# Fitting a minibinder to an Imm-5-like protein

How can a small helical protein grip a surface that mixes positive charges, hydrophobic side chains and exposed backbone? Covering hydrophobic groups is generally favorable, but polar groups stripped of water need new partners. This is the problem posed by the target, an Imm-5-like domain-containing protein from Erysipelotrichales.

Target sequence: MVKPRKMLGDAASPQCQKLMRLIETQSKPTLALWALQLAEKRYLPIYTAAYPKDKRALQAIRICRECARNSGSVKEIKPLLKELIQLARDELAEPAVVCAVRAIATACNVLQTPTNALGFLFYGAAAVAYTAVGVTQSRAVYEHLAEEEFEHALAALQEAAIADEQHPVKVNWNC

Starting binder, 77 residues: MDLFEELDEIVRAGRAEIDEIEAEFLEDIVEEARELSRRGKLNDDTLLEIVRLYRKAIEDNNIVDIIQAQALLDKLQ

A model of the two together, with the target as the first chain:
Amino acid sequence: MVKPRKMLGDAASPQCQKLMRLIETQSKPTLALWALQLAEKRYLPIYTAAYPKDKRALQAIRICRECARNSGSVKEIKPLLKELIQLARDELAEPAVVCAVRAIATACNVLQTPTNALGFLFYGAAAVAYTAVGVTQSRAVYEHLAEEEFEHALAALQEAAIADEQHPVKVNWNC
Amino acid sequence: MDLFEELDEIVRAGRAEIDEIEAEFLEDIVEEARELSRRGKLNDDTLLEIVRLYRKAIEDNNIVDIIQAQALLDKLQ
Repeated sequence: MVKPRKMLGDAASPQCQKLMRLIETQSKPTLALWALQLAEKRYLPIYTAAYPKDKRALQAIRICRECARNSGSVKEIKPLLKELIQLARDELAEPAVVCAVRAIATACNVLQTPTNALGFLFYGAAAVAYTAVGVTQSRAVYEHLAEEEFEHALAALQEAAIADEQHPVKVNWNC
Repeated sequence: MDLFEELDEIVRAGRAEIDEIEAEFLEDIVEEARELSRRGKLNDDTLLEIVRLYRKAIEDNNIVDIIQAQALLDKLQ
């Protein structure tokens, strides 16, 4: 049986390009809060539907949000990331749930590594797509669903973005 | 040495130099490439480009190079 891919999306797409341009204008805290809100709204429910008693992902989101709001120490984030990575690697088998937890872990890392403000969406698009239609659809179906998820993310960032941000991230996209 | 052995060595050497999230992205890409190769769907030119992007990702600590490698694999699905 072919394992489904964990990431969906196209870095060359107009949505990704617009996200890159917008991300470049925003601060780490703005990007982290946006990514964590998206992850809590769209990716966390995939995990909690499968594992309603396991609060580790929700707790990670809450702690990372507090760090972003209060200029908290990024040292608190690293143990949470390791726990989520191990959870997705060792404990979970469902494709959509694995992708959701990887998206959440990546969103939690935005405060340290701002290019993850784009990266988490590739895992998140896979999580949403596999939840909606399973893992056996055509490539065109997954491309369309991923495009829709990146559109949602772009619209949300456009609403969260701060005009004339004084401390924008320093990001090198290499593309 | 074959290109997958080269990728495995780059991953091992790079894990100490990049954060764990980036390392997981790289490992996911290598796993996908191995599966395509096992099915006879991955040519050497594409794998060489993935090796190049992987080295660049380690140098830059930048997720986009990894995502570009996935885009190459997507075209083979």

Every structure and outcome here is computed, and none is measured. Each step mutates the template, the best binder so far. Target residues are marked as such, and all others belong to the binder.

## Helix 2 and the turn into helix 4

Problem 1: What do F25L, K56H, D60N and N61K do to the starting design?

Solution: Computed binding goes up sharply, and this becomes the template. On helix 2, Leu25 keeps Phe25's contacts with target Met7 and Tyr123, trading target Thr106 and Gly119 for Lys6. On helix 3, His56 hydrogen-bonds to target Asn172, whereas Lys56 only grazes the surface. Asn60 stays peripheral, and Lys61, in the loop, gains a backbone hydrogen bond to target Thr115. The whole binder shifts, and no single mutation can claim the gain.

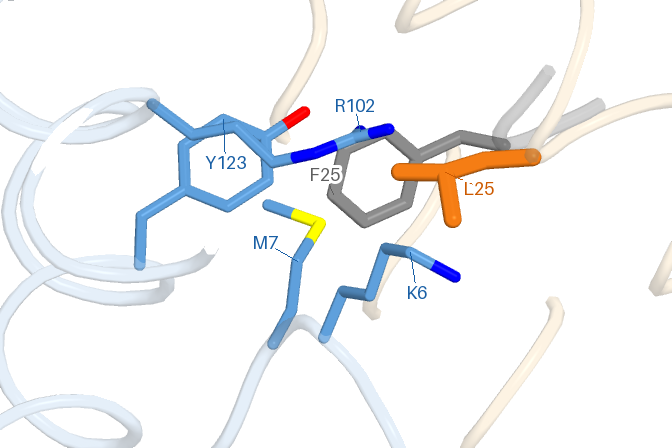
F25L (old side chain gray, new orange) with target Lys6, Met7, Arg102 and Tyr123 (blue), the old binder overlaid on the new pose. These views use one predicted model apiece and draw its polar contacts as dashes; a bond that most other predictions lack is treated as absent in the text.

Problem 2: How do R52L, I63N and K75Y fare?

Solution: The design ranks lower. Ile63 on helix 4 lies against target Met7, Gly119 and Tyr123, while Asn63 reaches only the glycine, plausibly a poor exchange on a hydrophobic patch. Leu52 also loses Arg52's hydrogen bond to target Asn174.

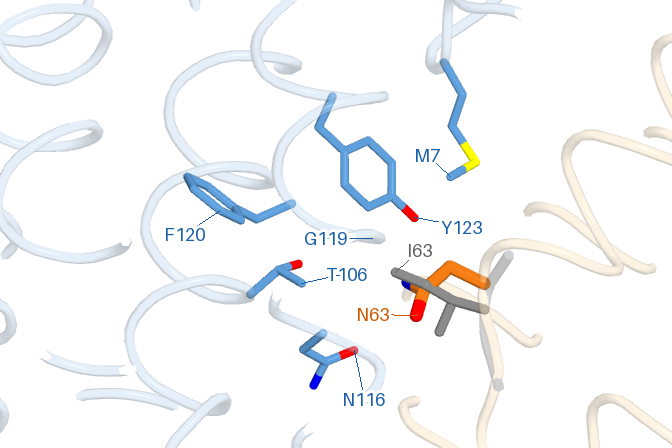
I63N with target Met7, Gly119 and Tyr123.

Problem 3: What follows from E24S, D28E, H56F and I66V?

Solution: A weaker binder is expected. Ser24 reduces a salt bridge with target Arg102 to a hydrogen bond, Phe56 keeps histidine's packing but cannot hydrogen-bond to target Asn172, and Val66 leaves target Met7. Glu28's new bridges to target Lys6 and Arg102 apparently cannot compensate.

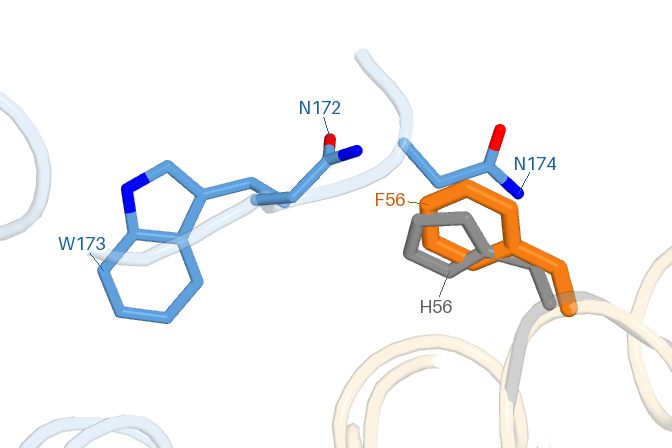
H56F with target Asn172, Trp173 and Asn174.

Problem 4: Which way do E24A, L25E and L42I move the prediction?

Solution: Computed binding goes down. Ala24 gives up the salt bridge to target Arg102. Glu25 takes it over but abandons target Lys6 and Met7, so the charge pair merely moves while packing is lost. Position 42 stays off the interface.

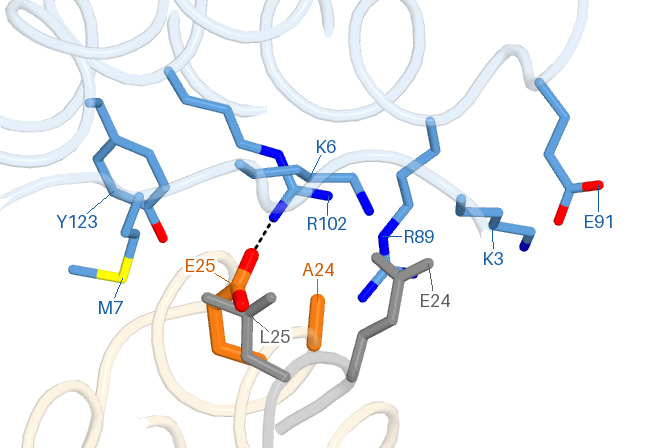
L25E and E24A with target Lys6, Met7, Arg102 and Tyr123.

## Helix 4 and the ends of the target chain

Problem 5: What happens with D19E, D28E and Q68K?

Solution: The design ranks higher and becomes the template. Glu28, longer than aspartate, forms a salt bridge with target Lys6. Lys68 keeps glutamine's contact with target Ala11 and adds hydrogen bonds to the backbone of target Trp173 and Asn174. Position 19 still only brushes target Asn109.

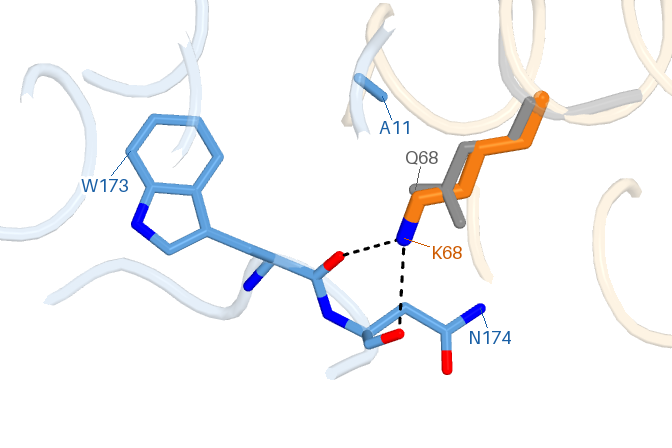
Q68K with target Ala11, Trp173 and Asn174.

Problem 6: Where do E24A, E28K, L53Q and I63V leave the design?

Solution: It ranks far lower, with no reliable placement on the target, so its contacts are unknown. The template's Glu24 pairs with target Arg89 and Arg102, and Glu28 with target Lys6. Removing these acids and adding lysine probably spoils the charge match.

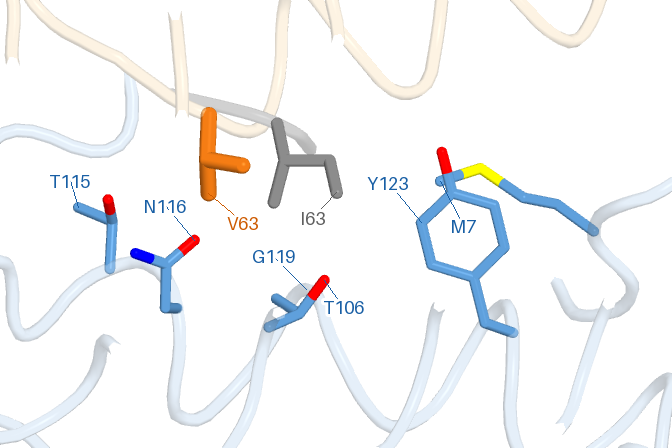
I63V with target Met7, Gly119 and Tyr123.

Problem 7: What is the effect of I10Y, L25E and A71F?

Solution: Computed binding drops steeply. Glu25 bridges to target Arg102 and hydrogen-bonds to target Tyr123, yet positions 25 and 63 both lose target Met7. Polar bonds again seem a poor substitute for leucine's packing. Tyr10 and Phe71 make no lasting contact, though they could affect the fold.

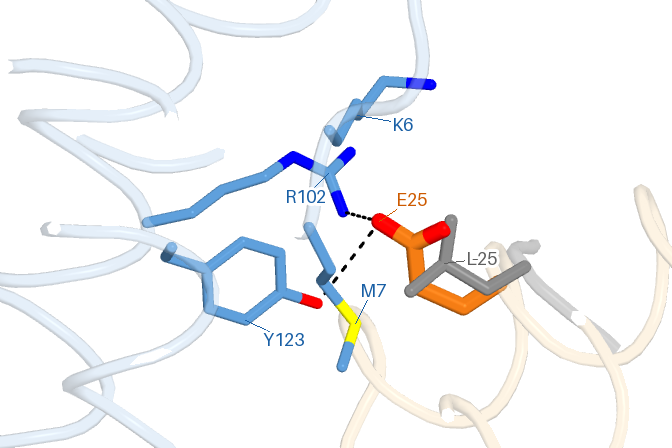
L25E with target Lys6, Met7, Arg102 and Tyr123.

Problem 8: What does D65A do alone?

Solution: This is expected to be a stronger binder, and it is carried forward. Asp65's hydrogen bond to target Asn174 gives way to Ala65 resting against target Cys175. Leu53 also reaches that cysteine, and His56 now bonds to the backbone of target Asn172 and Asn174, although Lys68 loses its hydrogen bonds. A small, neutral side chain may let the target's tail settle better.

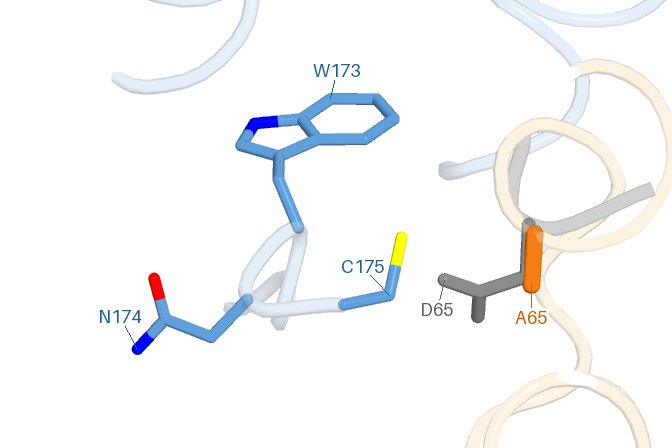
D65A with target Trp173, Asn174 and Cys175.

Problem 9: How does the template respond to E28K, Q70P and D74L?

Solution: The variant ranks far lower, and no dependable complex emerges. The mutations remove the side chains that link Glu28 to target Lys6, Asp74 to target Arg5, and Gln70 to the backbone of target Met7. Proline may also distort helix 4.

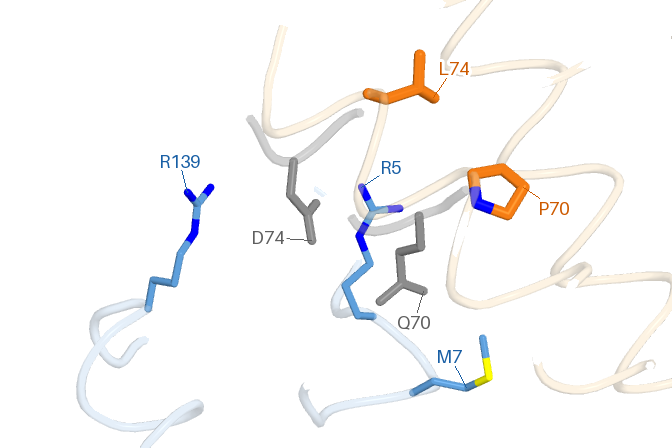
Q70P and D74L with target Arg5, Met7 and Arg139, the variant overlaid on the template's pose.

Problem 10: What comes of R52M, K61L, I67N and D74K?

Solution: Computed binding falls. Asn67 gains hydrogen bonds to the backbone of target Gly9 and Ala11 but loses Ile67's packing against target Met7. Lys74 replaces the salt bridge to target Arg5 with like charges in contact, and Leu61 no longer reaches target Thr113.

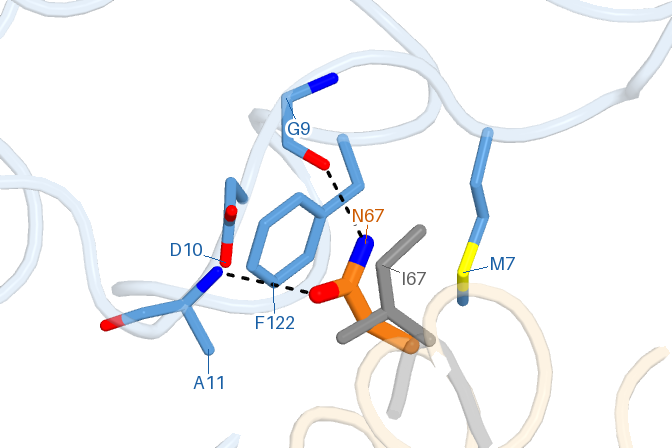
I67N with target Met7, Gly9, Ala11 and Phe122.

## The central patch and its rim

Problem 11: Do L25Y, K61F and D74I raise or lower the ranking?

Solution: They lower it. Tyr25 lacks leucine's contact with target Tyr123, and Ile74 touches target Arg5 without balancing its charge. Phe61 preserves lysine's contacts, so the cost more likely lies with the other mutations.

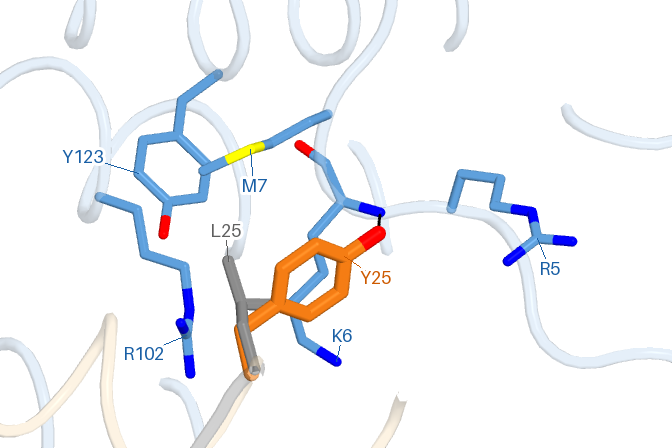
L25Y with target Lys6, Met7 and Tyr123.

Problem 12: What do E28V, N60F and K75D bring?

Solution: Computed binding goes up, giving a new template. Asp75 forms a salt bridge with target Arg139, where Lys75 has no lasting partner. Phe60 lies against target Asn172 without Asn60's hydrogen bond. Val28 gives up the bridge to target Lys6, which therefore seems dispensable in this combination.

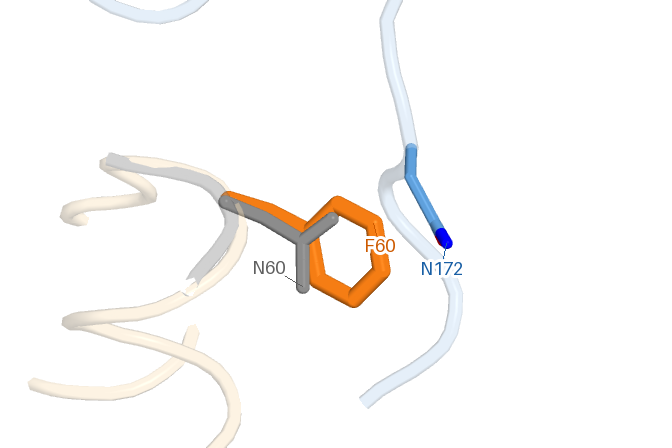
N60F with target Asn172.

Problem 13: How do K68L, Q70L and D75H compare with the template?

Solution: A much weaker binder is expected. The leucines keep some packing but cannot supply the hydrogen bonds that Lys68 and Gln70 make to the backbone of target Cys175 and Met7, respectively. His75 loses the bridge to target Arg139.

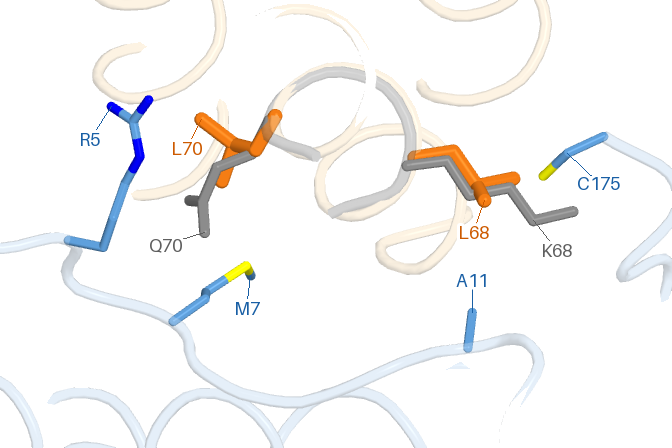
K68L and Q70L with target Arg5, Met7, Ala11 and Cys175.

Problem 14: What results from E32D, F60N, K61R and D75N?

Solution: The design ranks far lower. Asn75 reduces the bridge with target Arg139 to a hydrogen bond, Asn60 swaps packing for a hydrogen bond at target Asn172, and Arg61 leaves target Thr113. Asp32 still pairs with target Arg5, while Glu22 loses target Tyr123. These modest changes do not fully explain so large a drop.

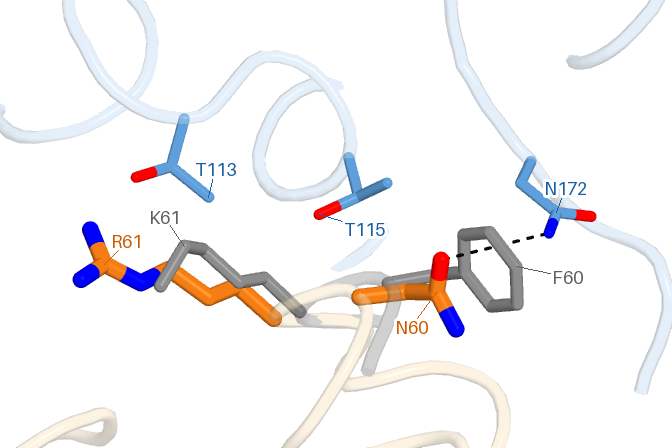
K61R and F60N with target Thr113, Thr115 and Asn172.

Problem 15: What is predicted for E24A, V28E and F60N?

Solution: Computed binding goes down sharply. Glu28 pairs with target Lys6 and takes over Glu24's bridges to target Arg89 and Arg102. However, the binder shifts, Ile21 leaves target Arg102 and Tyr123, and Asn60 loses target Asn172. Reaching the same arginines from another position is apparently not enough.

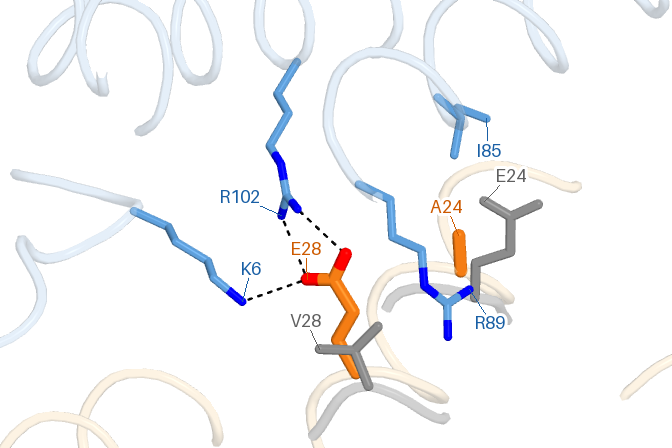
E24A and V28E with target Lys6, Ile85, Arg89 and Arg102, the old binder overlaid on the new pose.

## The whole interface

The best design comes from step 12 and ranks far above the start. It carries D19E, F25L, D28V, K56H, D60F, N61K, D65A, Q68K and K75D.

Final sequence: MDLFEELDEIVRAGRAEIEEIEAELLEVIVEEARELSRRGKLNDDTLLEIVRLYRHAIEFKNIVAIIKAQALLDDLQ

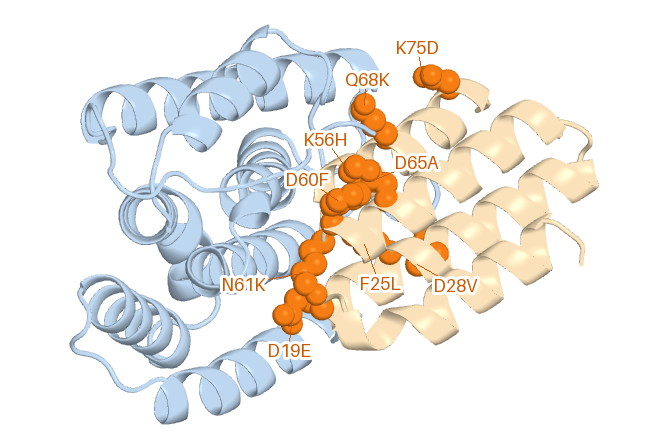
The final complex, with the target pale blue, the binder pale orange and side chains that differ from the start as orange spheres.

The predictions favor an aliphatic center, with Ile21, Leu25, Ile63, Val64, Ile66 and Ile67 covering the patch around target Met7, Leu118, Phe122 and Tyr123. Around it they favor well-placed acids: Glu24 for target Arg89 and Arg102, Glu32 and Asp74 for target Arg5, and Asp75 for target Arg139. His56, Lys68 and Gln70 supply hydrogen bonds to exposed target backbone, while aromatic Phe60 and small Ala65 fit against the target's tail.

Only D65A is tested alone, so the other preferences are inferred from combinations. With that caution, the predictions argue against polar residues in the center, aromatics at 25, lysine at 28, proline in helix 4, and losing either the backbone-binding side chains or the acids at 24, 74 and 75.